# Recognising a helical surface on a PIN domain protein

A tyrosine stands out from one helix of the target, a PIN domain protein from Methanomicrobiales, amid acidic and basic side chains. The starting design, an 84-residue minibinder, laid two helices across this surface. All structures and effects here are computational: each verdict came from a predicted complex, and none from an experiment.

Target sequence: MSGGINVYLIDTNIFLEYILKRQHVREVRDFFYRVDPALLHMTDFSLHTLGVIYLREQKAGDFLTFINEDILASGIRILSLDPDNFAKIAEVSTRFHLDFDDAYQYTIADLNNLTIVSYDRDFDRTEKGRREPQDLLT

Starting binder: VLEEVRRLARRFRRHVRRAKEFAEEDKEAGVDEEEAEEERKELIGFQFRLFMKRVEELVEENGVENDEEIKALMEEMKEILENA

Structure prediction before any mutation:
């Protein structure tokens, strides 16, 4: 079922590769510059984590630019989990042996039928699995 | 709508600046100069097409195809593309 529009949940570590210029920074850069932001989703958890890191690195201006230009203007969507679905986090965590943070991300991706983009191999234990940026650039 | 277009224009300018920075970083890391410059132009071209697509959708959705300030912004971004 590979037809139609591919829509993605971008895990926190993808953004961190770019921000902190880690090992995979170049392929993450290419991914973000070659994919329409309207196809991208992230969680409120990831946004919170990015905010903490941006301020710690004394880059608050870059965080404001991200909010104003990439989220508000360009269409990256922020998803959160309705409290009625928080019990699913525990179920997902137990079922796939994921920590709370990964189970939160997975639960949102599953409820919204999103492809998970992540370097975290823990998602390989799940039914959805994961893709890496290089897999999506072909 | 005009403020949304202004944000999109700022995003495009930011991406042009960053693509130039990436090309310089890649050259310093040993990437062939012609290859780095071709990549820069391709990234900027893609981002310009996204800018235009989104602006055209906004003006059509809001019936403001003839707004002179929006037209001026689109021309400004086109000039930036041509000089990038």

The tyrosine was the target's Tyr33. Edits always refer to the binder, and each mutant was built on the running best, initially the starting design.

## The target's Tyr33 and its charged surroundings

The first mutant was R11Y/H15R/D32S/G45A. On the binder's first helix, Arg11 had touched target Glu69, Asp70 and Ser74, and His15 had rested on target Tyr33; binder Asp32 and Gly45 had no lasting contacts. Carrying these edits, the binder formed a stronger predicted interaction and became the running best. Its Tyr11 lay against target Ala73 and Ser74, while its Arg15 hydrogen-bonded to target Tyr33 and the Phe32 backbone. A ring may suit that small-residue patch, though no edit was isolated.

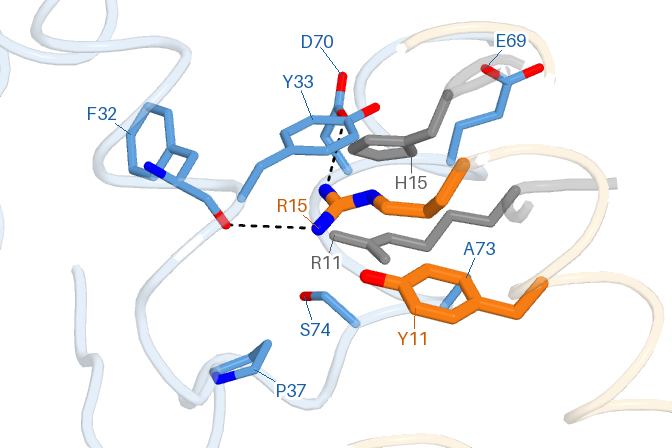
R11Y and H15R, with old side chains gray, new ones orange and target residues blue, including Phe32, Tyr33, Ala73 and Ser74. These views use one predicted model apiece and draw its polar contacts as dashes; a bond that most other predictions lack is treated as absent in the text.

Q47N/R54F altered the second helix, where Gln47 had lain on target Tyr33 and bonded to its backbone, and Arg54 had engaged target Asp36 and the Ser74 backbone. Next to the running best, this mutant was predicted to bind worse. The shorter Asn47 kept only the hydrogen bond, and Phe54 leaned on target Asp36 and Pro37, probably a poor exchange for a salt bridge.

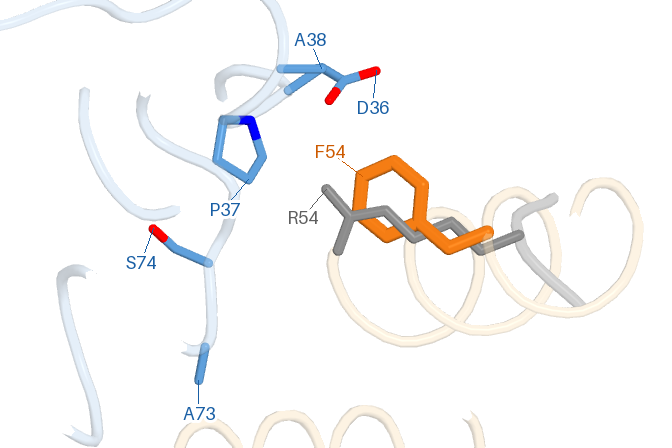
R54F near target Asp36, Pro37 and Ser74.

R17L/D26M replaced first-helix charges: Arg17 had paired with target Glu69, and Asp26 with target Arg26 and Arg29. Under these edits, predicted affinity went down sharply. The model could not place the binder reliably, perhaps because neither hydrophobic replacement could form salt bridges.

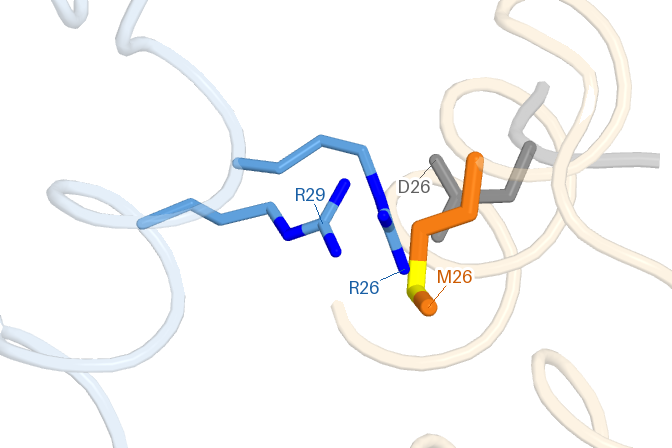
D26M, overlaid on the earlier design's pose, beside target Arg26 and Arg29.

R17N changed only the arginine paired with target Glu69. The mutant's predicted affinity seemed about the same, and Arg17 was retained. Asn17 made no lasting contact, so this salt bridge appeared dispensable, pointing to binder Asp26 as the likelier source of the preceding loss.

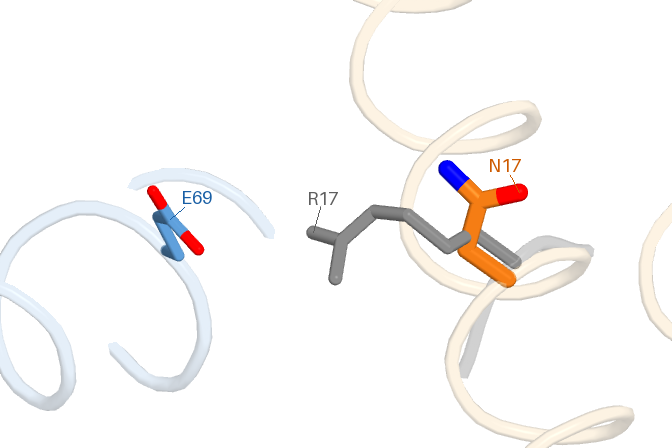
R17N opposite target Glu69.

## The target's Glu69 edge and Asp36 flank

In R14Y/D26Q/K53N, first-helix Arg14 had rested on target Glu69, Asp26 had paired with target Arg26 and Arg29, and second-helix Lys53 with target Asp36. Following these edits, the modelled complex was far less stable. Tyr14 gained a hydrogen bond to target Asp70, but Gln26 only grazed target Arg26 and Asn53 lost contact. Neutralising both ends of the interface probably outweighed the new bond.

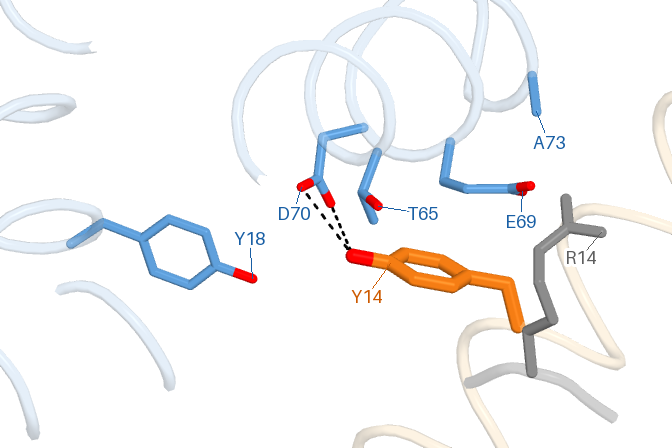
R14Y beside target Glu69 and Asp70.

R14I/E39P/L50I changed the same Arg14 and two second-helix residues: Glu39, paired with target Arg34 but close to the like-charged Asp30, and Leu50, lying on target Asp36 and Pro37. The edits rendered the binder less potent at binding in the prediction. Ile14 still touched target Glu69, Pro39 made no lasting contact, and Ile50 missed target Pro37. Proline may also have strained the helix.

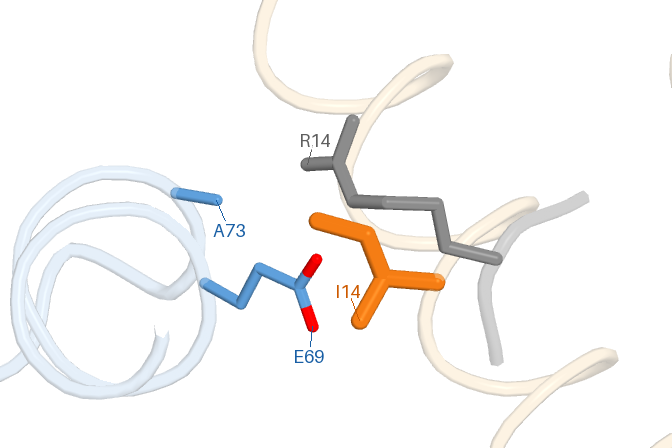
R14I near target Glu69 and Ala73.

F22E/L50K put charges in place of first-helix Phe22, which had covered target Arg29 and Tyr33, and Leu50, on target Asp36 and Pro37. The resulting predicted interaction was much weaker than that of the running best. No dependable arrangement emerged, suggesting that nearby opposite charges could not compensate for lost nonpolar packing.

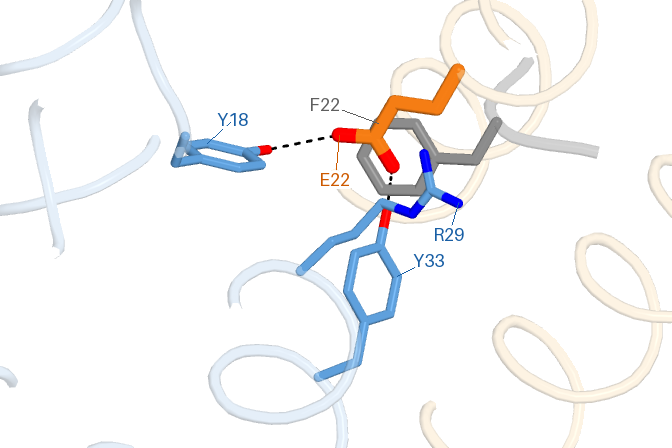
F22E with target Tyr18, Arg29 and Tyr33.

Y11T/E35D/F46Y/R54Y involved Tyr11, on target Ala73 and Ser74, and three second-helix residues. Glu35 had paired with target Arg26, Phe46 had spanned target Tyr33 to Val35, and Arg54 had paired with target Asp36. Compared with the running best, the mutant bound worse in the model. Thr11, Tyr46 and Tyr54 all made hydrogen bonds, while the shorter Asp35 lost contact. The new bonds apparently did not repay the lost packing and salt bridges.

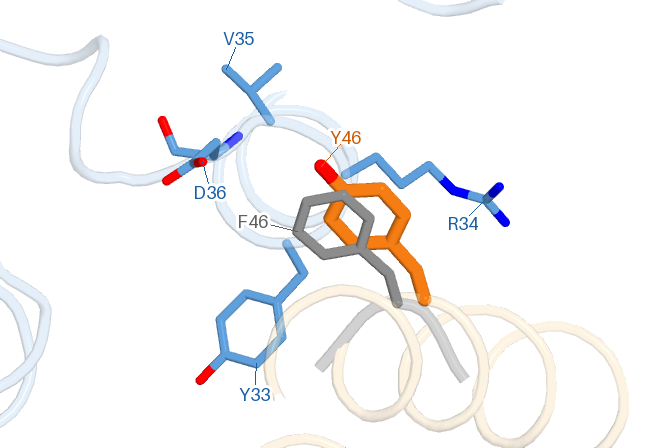
F46Y against target Tyr33, Arg34, Val35 and Asp36.

Y11R/L43I/K53E changed Tyr11 again, along with second-helix Leu43, on target Tyr33 and Arg34, and Lys53, paired with target Asp36. Computed affinity went down. Arg11 formed salt bridges with target Glu69 and Asp70, but Ile43 missed target Arg34, and neither Glu53 nor Arg54 paired with target Asp36. Placing an acid near that aspartate plausibly contributed.

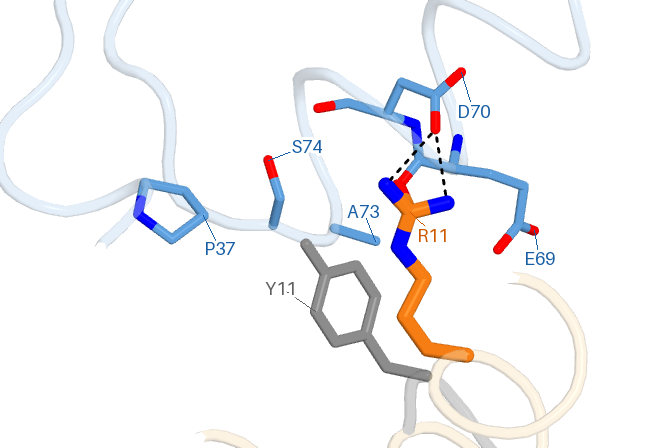
Y11R among target Glu69, Asp70, Ala73 and Ser74.

Y11L/F22W/K53R replaced the rings on target Ala73 and Ser74 and on target Arg29 and Tyr33, plus the lysine facing target Asp36. Predicted affinity appeared lower than that of the running best. Trp22 added target Tyr18 and Arg53 kept the salt bridge, but Leu11 missed target Ala73 and binder Arg15 lost its backbone bond. Reduced coverage at position 11 was one possible cause.

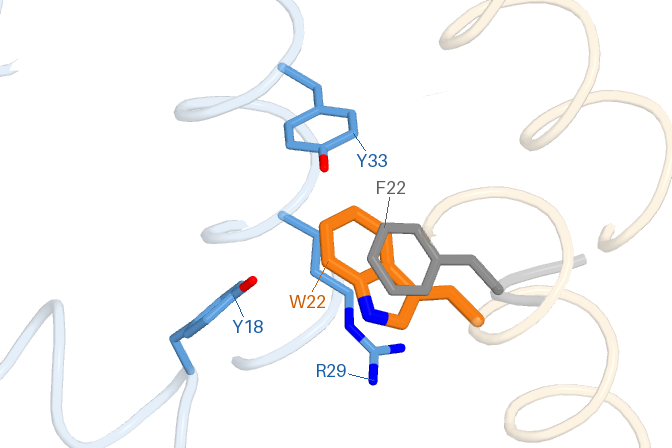
F22W beside target Tyr18, Arg29 and Tyr33.

## Around the target's Arg26, Asp30 and Arg34

D26E lengthened the acid that had bridged target Arg26 and Arg29. With this edit alone, the modelled complex was far less stable. Glu26 paired only with target Arg26, and the distant binder Arg54 lost its bond to the target's Ser74 backbone. The extra methylene may have shifted the fit, so charge alone seemed insufficient here.

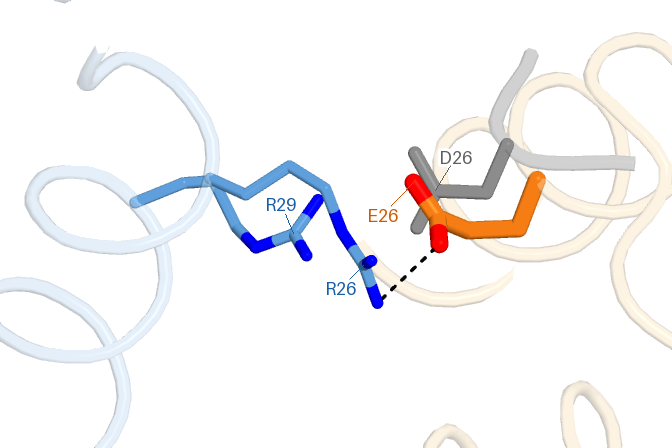
D26E facing target Arg26 and Arg29.

L43Q put an amide where leucine had lain on target Tyr33 and Arg34. It made the binder a more potent predicted partner and was carried forward. Gln43 preserved that packing and hydrogen-bonded to target Asp30, while binder Glu25 gained a salt bridge to target Arg29 and binder Glu39 no longer crowded Asp30. Glutamine's nonpolar stem and polar tip probably suited this mixed surface.

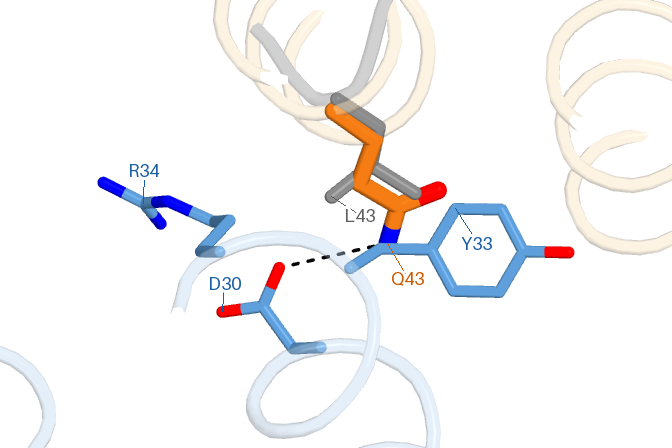
L43Q among target Asp30, Tyr33 and Arg34.

Y11F/Q43S/F46L/R54K changed that glutamine along with Tyr11, on target Ala73 and Ser74, Phe46, spanning target Tyr33 to Asp36, and Arg54, bound to target Asp36 and Ser74. Carrying these edits, the binder formed a much weaker predicted interaction. Phe11 kept its packing and Lys54 its salt bridge, but Ser43 merely brushed target Tyr33 and Leu46 touched only target Arg34. The smaller side chains probably left the centre underfilled.

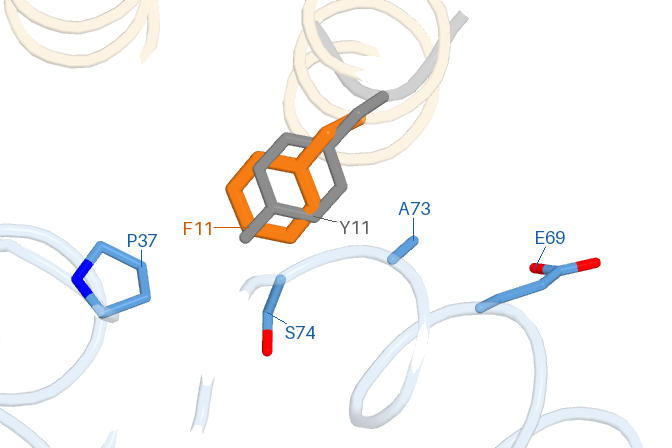
Y11F near target Pro37, Ala73 and Ser74.

In R18N/E33A/E39T, first-helix Arg18 had contacted target Tyr18, Tyr33 and Asp70. Binder Glu33 had no steady partner, and Glu39 by then paired with target Arg26. Next to the running best, the mutant was predicted to bind better, and replaced it. Asn18 both packed against and hydrogen-bonded to target Tyr33, Ala33 stayed out of contact, and Thr39 skimmed target Arg26 and Asp30. A compact amide may suit the tyrosine, though the credit could not be divided.

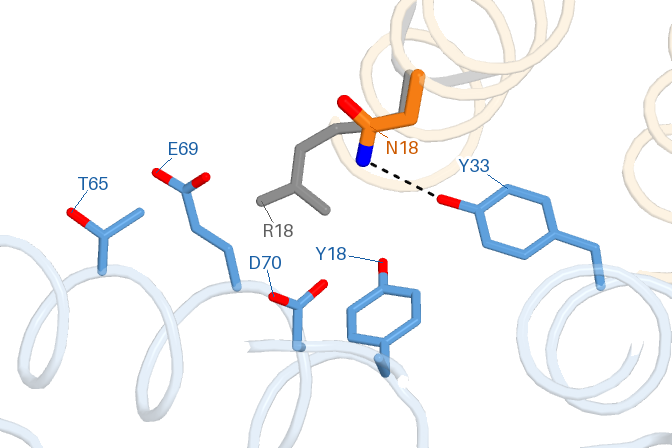
R18N near target Tyr18, Tyr33 and Asp70.

Q43I replaced the glutamine that touched target Asp30, Tyr33 and Arg34. Under this edit, predicted affinity fell. Ile43 touched only target Tyr33, and binder Glu25 lost its salt bridges. The branched side chain could not hydrogen-bond and apparently lacked the reach of leucine or glutamine.

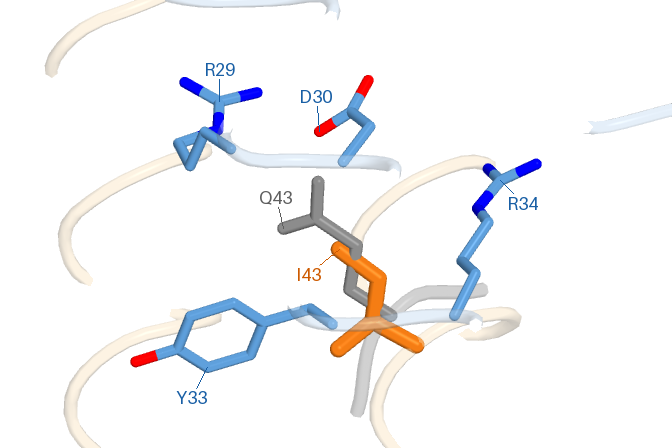
Q43I beside target Asp30, Tyr33 and Arg34.

## The rim and centre of the site

R14N/R40M changed Arg14, by then salt-bridged to target Glu69, and second-helix Arg40, which had no lasting contact. The mutant's computed affinity appeared higher, and it became the running best. Asn14 only grazed target Glu69 and Met40 stayed out of contact, but binder Arg15 gained a salt bridge to target Asp70. Removing a neighbouring charge may have freed Arg15, although the contacts did not settle the cause.

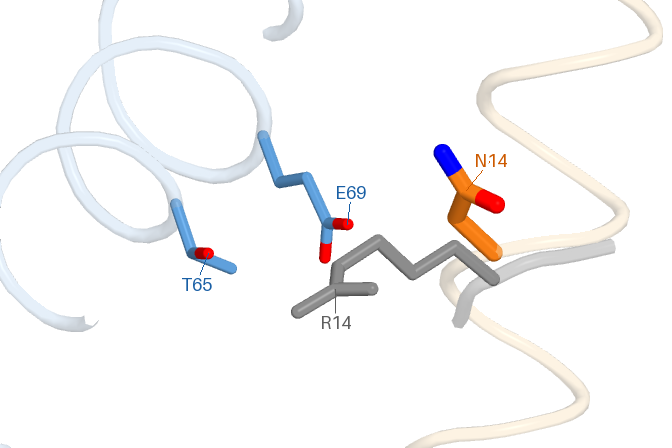
R14N near target Thr65 and Glu69.

Q47E/L50K introduced charges where Gln47 had bonded to the target's Tyr33 backbone and Leu50 had lain on target Pro37. Following these edits, the predicted complex was far less stable, with no trustworthy placement of the binder. Glutamate cannot donate a hydrogen bond to a backbone carbonyl, and lysine probably suited the proline poorly; either could have been responsible.

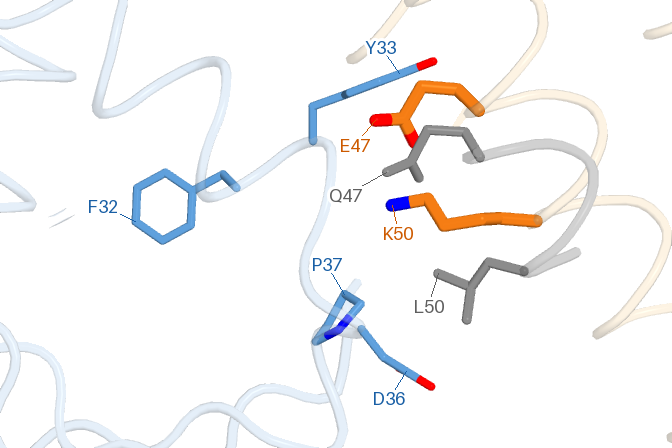
Q47E and L50K near target Tyr33, Asp36 and Pro37.

E25A/Q43K replaced first-helix Glu25, paired with target Lys21 and Arg29, and Gln43, bonded to target Asp30. The edits left the binder much less potent at binding in the model. Lys43 formed a salt bridge with target Asp30 but lost target Arg34, while Ala25 scarcely reached target Arg29. The new pairing evidently did not offset the losses.

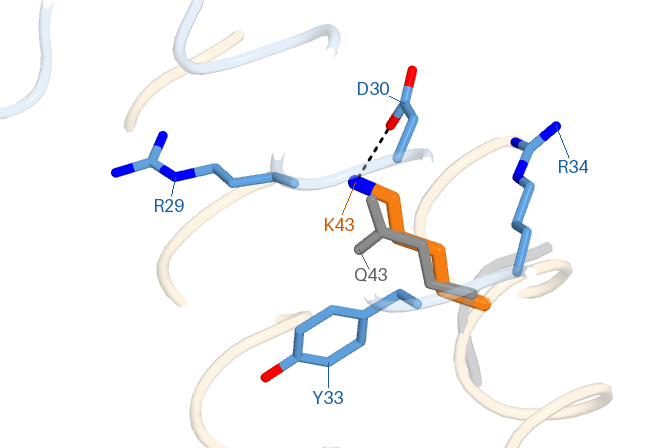
Q43K among target Asp30, Tyr33 and Arg34.

F22Q replaced the ring lying across target Tyr18, Arg29 and Tyr33. Carrying it, the binder formed a far weaker predicted interaction than the running best. Gln22 touched only target Arg29, and binder Asn18 and Gln43 also lost packing. The ring probably both covered the tyrosines and steadied its neighbours.

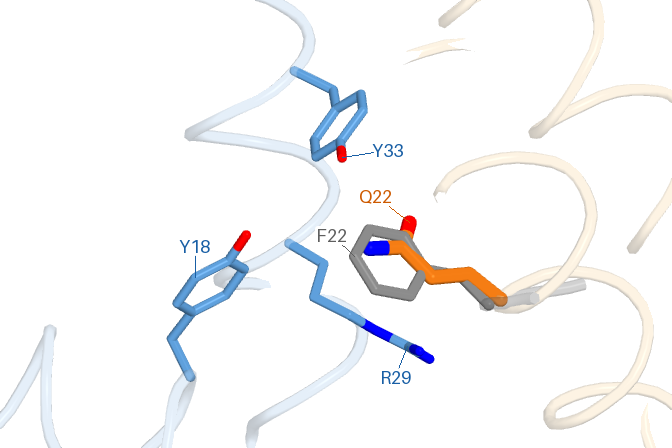
F22Q with target Tyr18, Arg29 and Tyr33.

## What the target asks of a binder

The best design combined R11Y/H15R/D32S/G45A, L43Q, R18N/E33A/E39T and R14N/R40M. Its interface was modelled confidently, and its predicted binding was far better than at the start.

Final binder: VLEEVRRLARYFRNRVRNAKEFAEEDKEAGVSAEEAEETMKEQIAFQFRLFMKRVEELVEENGVENDEEIKALMEEMKEILENA

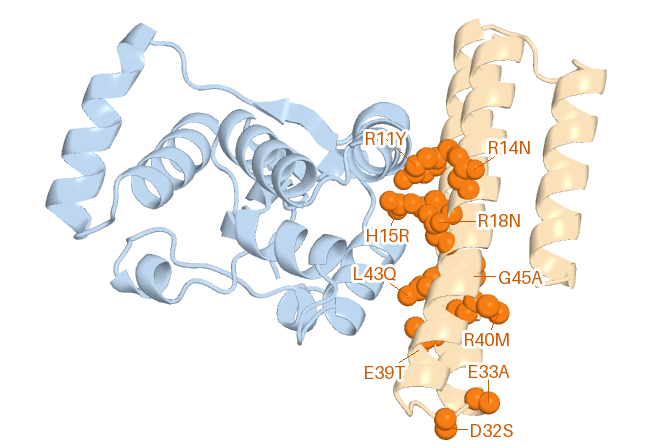
The final complex, with the target pale blue, the binder pale orange and side chains that differ from the start as orange spheres.

The predictions favored enclosing target Tyr33 with aromatic and hydrogen-bonding side chains. Single edits gave the firmest support to binder Phe22, to the short acid Asp26 facing target Arg26, and to Gln43, which combined packing with a bond to target Asp30.

Combined edits suggested keeping binder Arg15, Asn18, Phe46 and Gln47 around that tyrosine, Tyr11 on target Ala73 and Ser74, and Leu50 on target Pro37. They also favored an acid at binder position 25 for target Lys21 and Arg29, and bases at 53 and 54 for target Asp36. Salt bridges to target Glu69 appeared optional.

The predictions argued against losing the ring at binder position 22, lengthening the acid at 26 or placing isoleucine at 43. Less directly, they disfavored lysine at 50, smaller residues at 43 and 46, and trading away central packing for a new salt bridge.